An aspartate on a helix of the target, an ASCH domain-containing protein from Actinomycetes, sits ringed by lysines and asparagines from the light chain of the starting antibody Fv. The heavy chain covers a neighboring surface of strands and tyrosine-bearing loops.

Target: MASRPSHLATTPRSRDMPIYKQYYDLIANGSKTVEVRVAYSSMLRIKAGDRIRFTCRAESTLTQVKRVARYGTFDEMFDHESAAAINPTVTAEEQLRAIRDIFPAEKEALGVLAIEVAKVDAP

Starting design: VH: QVQLVQSGAEVKKPGSSVKVSCKASGYTEGFGIFHWVRQAPGQGLEWMGVIDLEDDETDYNQRFKGRVTITADESTSTAYMELSSLRSEDTAVYYCARGDGNRWSLEYWGQGTLVTVSS VL: DIVMTQTPLSLSVTPGQPASISCRSSRSLLNRGGNYKLHWYLQKPGQSPQLLIYKASNRFIGVPDRFSGSGSGTDFTLKISRVEAEDVGVYYCSQSVVVNITFGQGTKLEIK

Every structure here is predicted, and each binding outcome is computed from those models rather than measured. Numbering runs sequentially along each chain, without an antibody numbering scheme.

## Heavy-chain position 54

What does heavy-chain E54I do in CDR-H2?

Result: It is predicted to be beneficial. Glutamate forms a salt bridge with target Arg37 but sits near the like-charged Glu35. Isoleucine keeps the backbone hydrogen bond to Arg37 and settles against target Pro18, Ile19 and Tyr20. Nonpolar packing and reduced repulsion probably outweigh the lost bridge. This mutant becomes the running best.

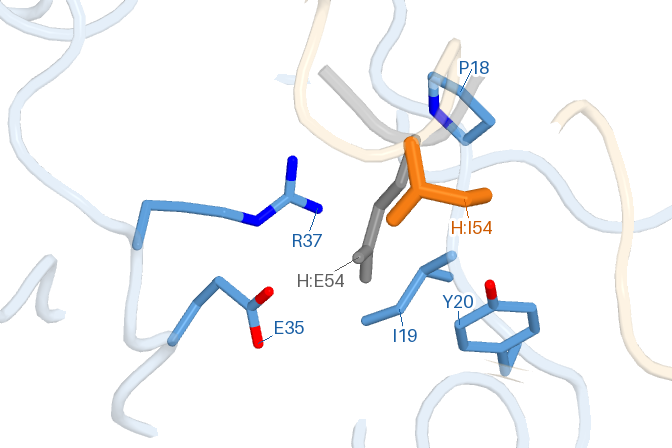
Heavy-chain E54I, with the old side chain gray, the new one orange, and target Pro18, Ile19, Tyr20, Glu35 and Arg37 blue. The close-ups each come from a single predicted structure, whose polar contacts are dashed; the description keeps to bonds found in a majority of the models.

## Heavy-chain position 57

How does heavy-chain E57L fare in the same loop?

Result: Predicted binding is weaker. Both side chains rest against target Tyr40, so the contacts do not explain the difference. Glutamate stays.

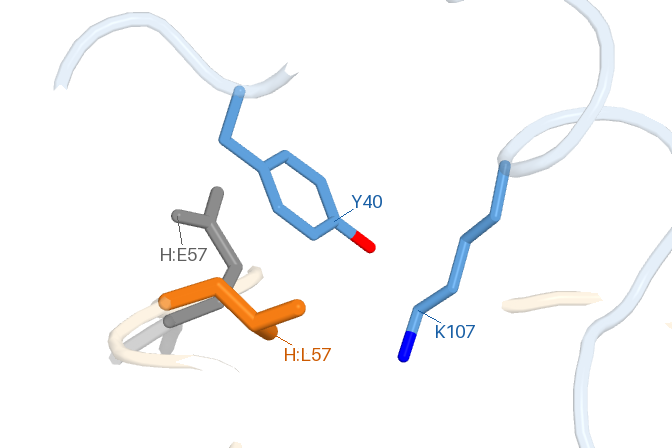
Heavy-chain E57L with target Tyr40 and Lys107.

## CDR-H1, CDR-H3 and CDR-L2

What about heavy-chain I33V + G101M with light-chain K55F?

Result: The predicted effect is strongly negative. Methionine reaches target Tyr20 and Ile102, while heavy-chain position 33 still only grazes Tyr20. However, target Asp101 loses its salt bridges to light-chain Lys55 and Lys37. Stranding that charge is a plausible cost, though no mutation is isolated.

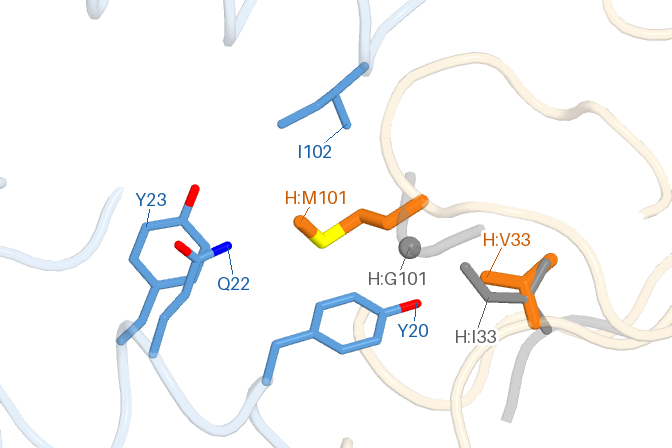
Heavy-chain G101M + I33V with target Tyr20, Gln22, Tyr23 and Ile102.

## Heavy-chain position 55

What happens when heavy-chain D55E lengthens a CDR-H2 acid?

Result: The mutant is predicted to bind better. Aspartate lies against target Tyr40, whereas glutamate reaches Phe103. Heavy-chain Glu57 also gains a salt bridge with target Lys107, suggesting that the loop fits better as a whole. D55E joins E54I in the running best.

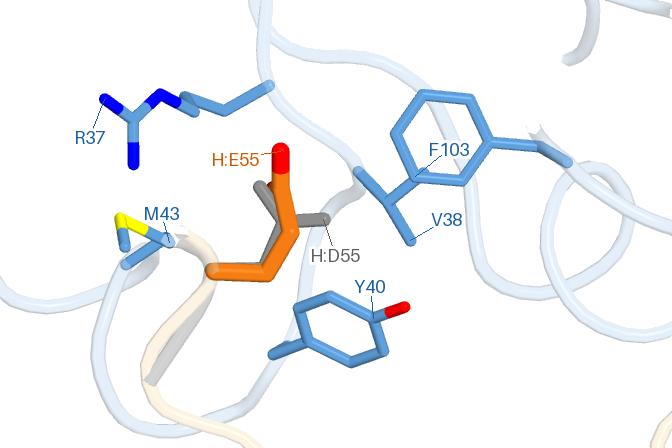
Heavy-chain D55E with target Arg37, Tyr40, Met43 and Phe103.

## Light-chain position 32

How does the complex respond to light-chain R32Y in CDR-L1?

Result: Predicted binding is much weaker. Arginine, although close to the positive target Arg100, touches Ala105 and pairs with Glu108. Tyrosine keeps only the Arg100 contact. The missing salt bridge may matter, as may losses elsewhere, including the bridge from heavy-chain Glu57 to target Lys107.

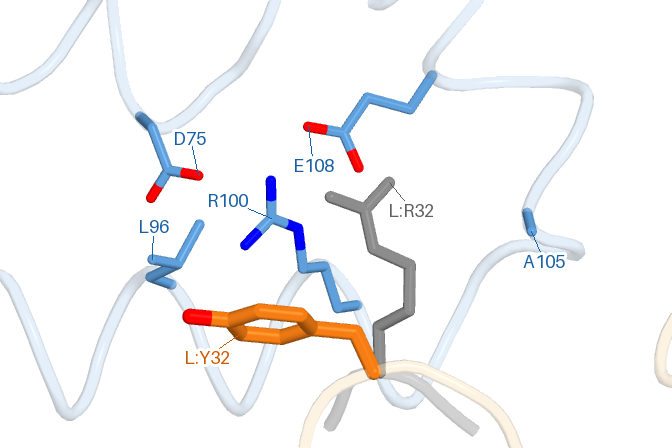
Light-chain R32Y with target Arg100, Ala105 and Glu108.

## Light-chain position 99

What does light-chain V99T change in CDR-L3?

Result: It is predicted to be neutral. Valine leans on target Glu106 and Lys107 and hydrogen-bonds to Glu106 through its backbone. The similarly sized but polar threonine hydrogen-bonds to Glu106 without that packing, apparently an even trade. Valine stays.

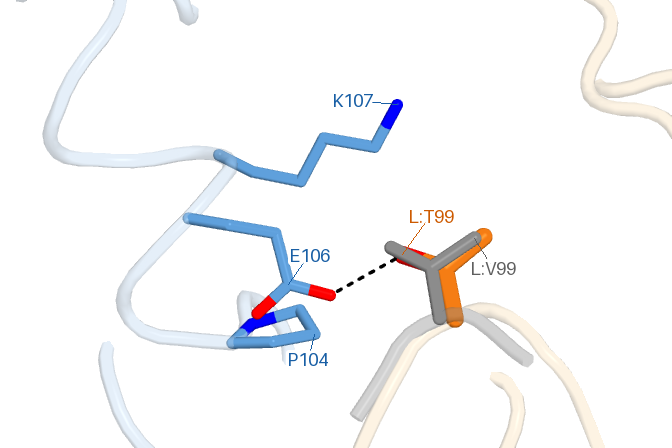
Light-chain V99T with target Pro104, Glu106 and Lys107.

## CDR-H2 and CDR-L3

What follows from heavy-chain I54E + E55D with light-chain I101P?

Result: The combination is predicted to destabilize the complex greatly. Restoring the original heavy-chain acids gives up contact with target Pro18 and Phe103, and heavy-chain Glu57 loses its bridge to target Lys107. This agrees with the earlier single mutants. Light-chain position 101 has no consistent target contact either way, though proline could alter its loop's shape.

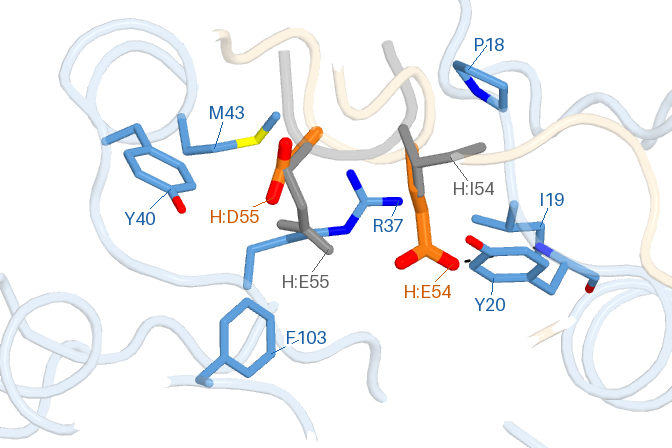
Heavy-chain I54E + E55D with target Pro18, Tyr20, Arg37, Tyr40 and Phe103.

## CDR-H1, CDR-L1 and CDR-L3

How does heavy-chain G30R behave alongside light-chain R32Y + V99I?

Result: The mutant is predicted to bind worse. The new arginine finds no lasting partner, and isoleucine reproduces valine's contacts. Tyrosine now lies against target Arg100, Ala105 and Glu108 but cannot form a salt bridge, while light-chain Asn31 stops hydrogen-bonding to target Asp101. Packing seems not to repay these polar losses.

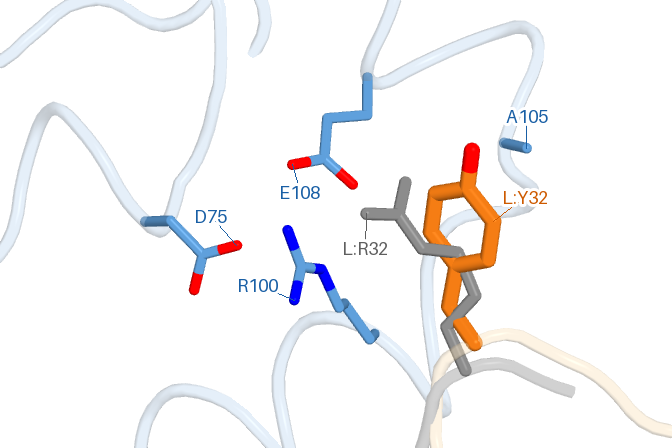
Light-chain R32Y with target Asp75, Arg100, Ala105 and Glu108.

## Heavy-chain position 104

What comes of exchanging CDR-H3 aromatics with heavy-chain W104Y?

Result: Predicted binding is essentially unchanged. Tryptophan has no persistent target contact in this model, and tyrosine only brushes target Ile102, so little appears to be at stake. Tryptophan remains.

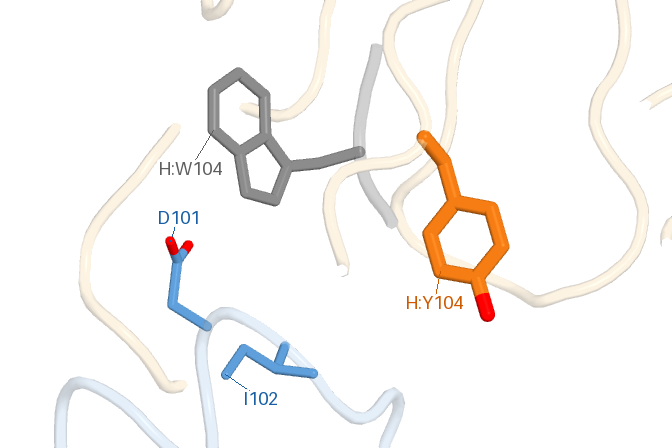
Heavy-chain W104Y with target Asp101 and Ile102.

## CDR-H1, CDR-H3 and CDR-L3

What do the larger side chains of heavy-chain G30V + G101Y and light-chain V97L bring?

Result: Together they are predicted to stabilize the complex. Where glycine hardly reaches target Tyr20, heavy-chain Val30 nestles against Pro18, Ile19 and Tyr20. Its neighbor Glu29 gains hydrogen bonds to the backbones of target Lys21 and Arg57. Heavy-chain Tyr101 makes no consistent contact, and light-chain position 97 still just skims target Pro104.

Fuller coverage of the nonpolar patch is a likely explanation, but valine cannot be credited alone. All three mutations enter the running best.

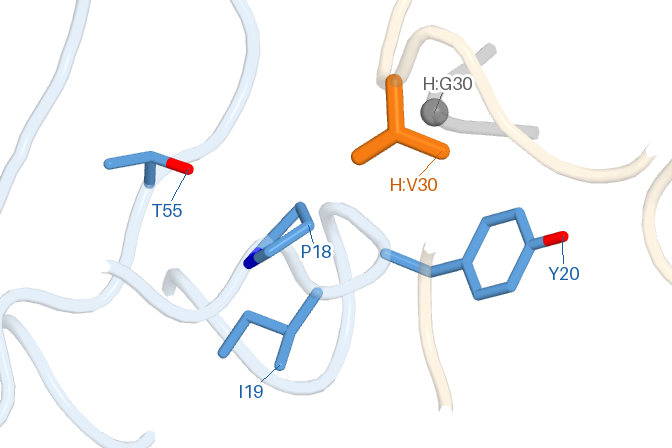
Heavy-chain G30V with target Pro18, Ile19, Tyr20 and Thr55.

## Along CDR-H3

What is the effect of heavy-chain G99M + N102L + W104R?

Result: The set is predicted to be neutral. Leucine and arginine both add packing against target Ile102, and arginine preserves the hydrogen bond that tryptophan now makes to its backbone. Methionine does not engage the target. Why the extra contact brings no gain is unclear, and the running best stands.

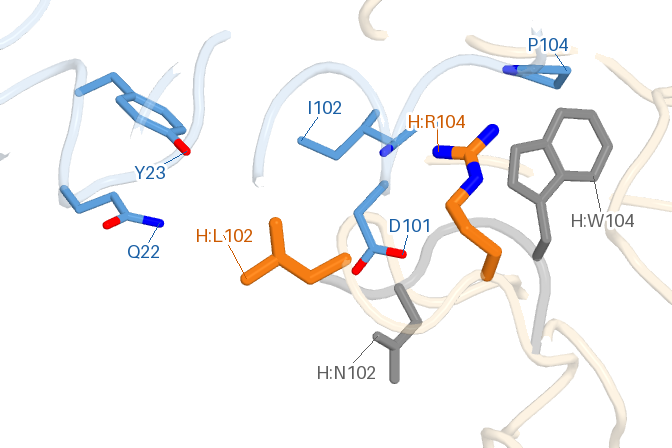
Heavy-chain W104R + N102L with target Tyr23, Asp101, Ile102 and Pro104.

## CDR-H2 and CDR-H3

Where does heavy-chain L53M + E55Y + W104I lead?

Result: It is predicted to be strongly deleterious. Tyrosine contacts target Arg37 in place of glutamate's partners, Tyr40 and Phe103. Isoleucine cannot supply tryptophan's hydrogen bond to target Ile102, and methionine loses a faint contact with Pro18. Hydrogen bonds to target Ser42 and Arg57 also vanish, suggesting a wider disturbance that cannot be pinned on one mutation.

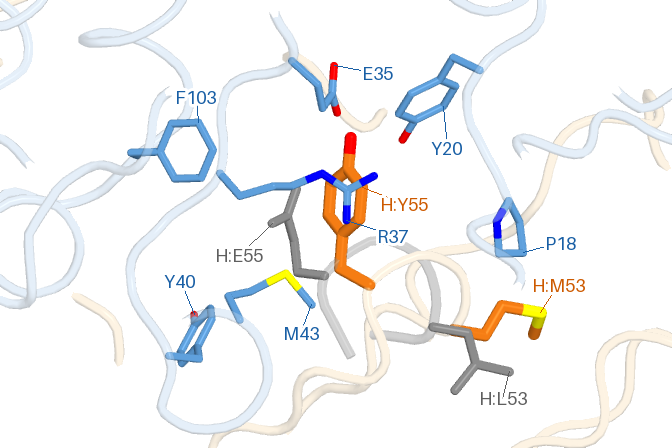
Heavy-chain E55Y + L53M with target Pro18, Arg37, Tyr40 and Phe103.

## Light-chain position 37

How does light-chain K37L play out in CDR-L1?

Result: The predicted effect is negative. Lysine forms a salt bridge with target Asp101 and hydrogen-bonds to its backbone. Leucine can do neither and scarcely reaches it, which probably explains the decline.

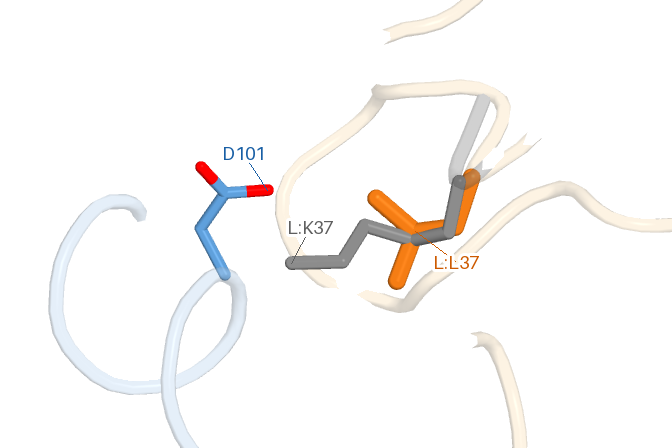
Light-chain K37L with target Asp101.

## Heavy-chain position 56

What if heavy-chain D56S puts a serine in CDR-H2?

Result: The mutant is predicted to bind worse. Aspartate both hydrogen-bonds to and rests against target Ser42, whereas serine bonds to it only through the backbone. Heavy-chain Glu57 also loses its bridge to target Lys107, so aspartate may help position the loop.

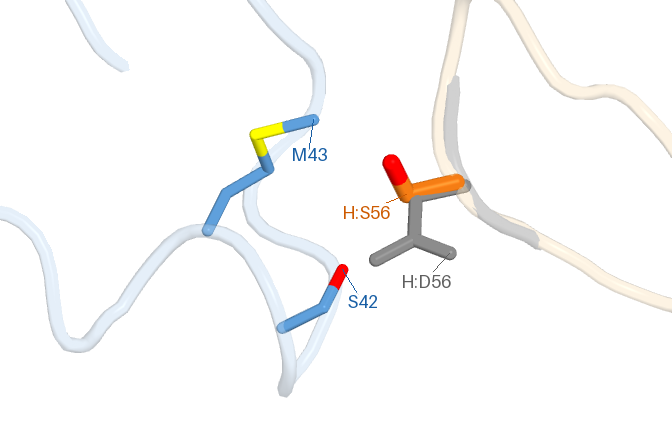
Heavy-chain D56S with target Ser42 and Met43.

## CDR-H1, CDR-L2 and CDR-L3

What does heavy-chain V30L do together with light-chain K55H + V98Q?

Result: Predicted binding is far weaker. Leucine covers the same patch as valine, and light-chain position 98 stays at the fringe of target Glu106. Histidine, shorter than lysine and mostly uncharged, loses the salt bridge to target Asp101, and light-chain Asn35 no longer packs against that residue. This is the likeliest cause, although K55H is not tested alone.

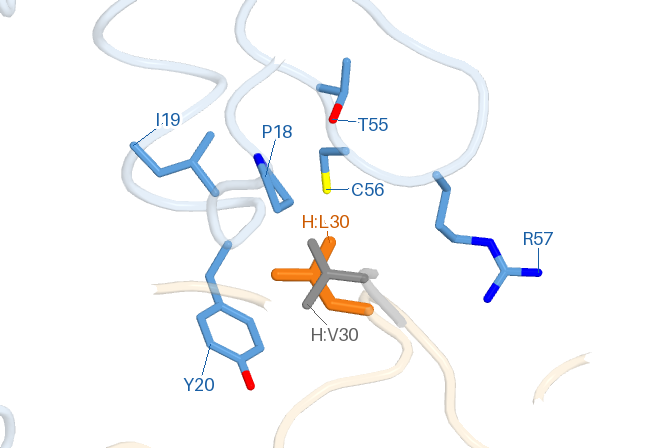
Heavy-chain V30L with target Pro18, Ile19, Tyr20, Cys56 and Arg57.

## The overall best

The best design carries heavy-chain G30V + E54I + D55E + G101Y and light-chain V97L. It is predicted to bind far better than the start, with a confidently modelled interface.

Final design: VH: QVQLVQSGAEVKKPGSSVKVSCKASGYTEVFGIFHWVRQAPGQGLEWMGVIDLIEDETDYNQRFKGRVTITADESTSTAYMELSSLRSEDTAVYYCARGDYNRWSLEYWGQGTLVTVSS VL: DIVMTQTPLSLSVTPGQPASISCRSSRSLLNRGGNYKLHWYLQKPGQSPQLLIYKASNRFIGVPDRFSGSGSGTDFTLKISRVEAEDVGVYYCSQSLVVNITFGQGTKLEIK

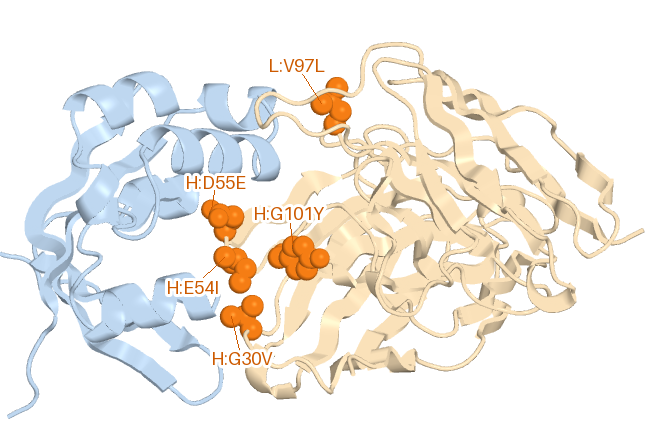
The final complex, with the target pale blue, the binder pale orange and side chains that differ from the start as orange spheres.

## What this target wants

On the light chain, the predictions favor positive side chains facing the target's helical acids. Lys37 and Lys55 pair with target Asp101, supported by hydrogen bonds from light-chain Asn31 and Asn35, while light-chain Arg32 pairs with target Glu108.

On the heavy chain, they favor branched nonpolar residues over target Pro18, Ile19 and Tyr20: isoleucine at position 54 and, less certainly, valine at 30. The next stretch of CDR-H2 does best when acidic, with Glu55 against target Tyr40 and Phe103, Asp56 bonded to target Ser42, and Glu57 and Asp59 bridging to target Lys107.

Light-chain position 99 tolerates threonine and heavy-chain position 104 tolerates tyrosine, while extra packing around target Ile102 shows no predicted gain. The models argue against placing an acid beside target Glu35 or removing the charges at heavy-chain positions 55 to 57. They also disfavor trading the light-chain salt bridges for nonpolar or aromatic side chains.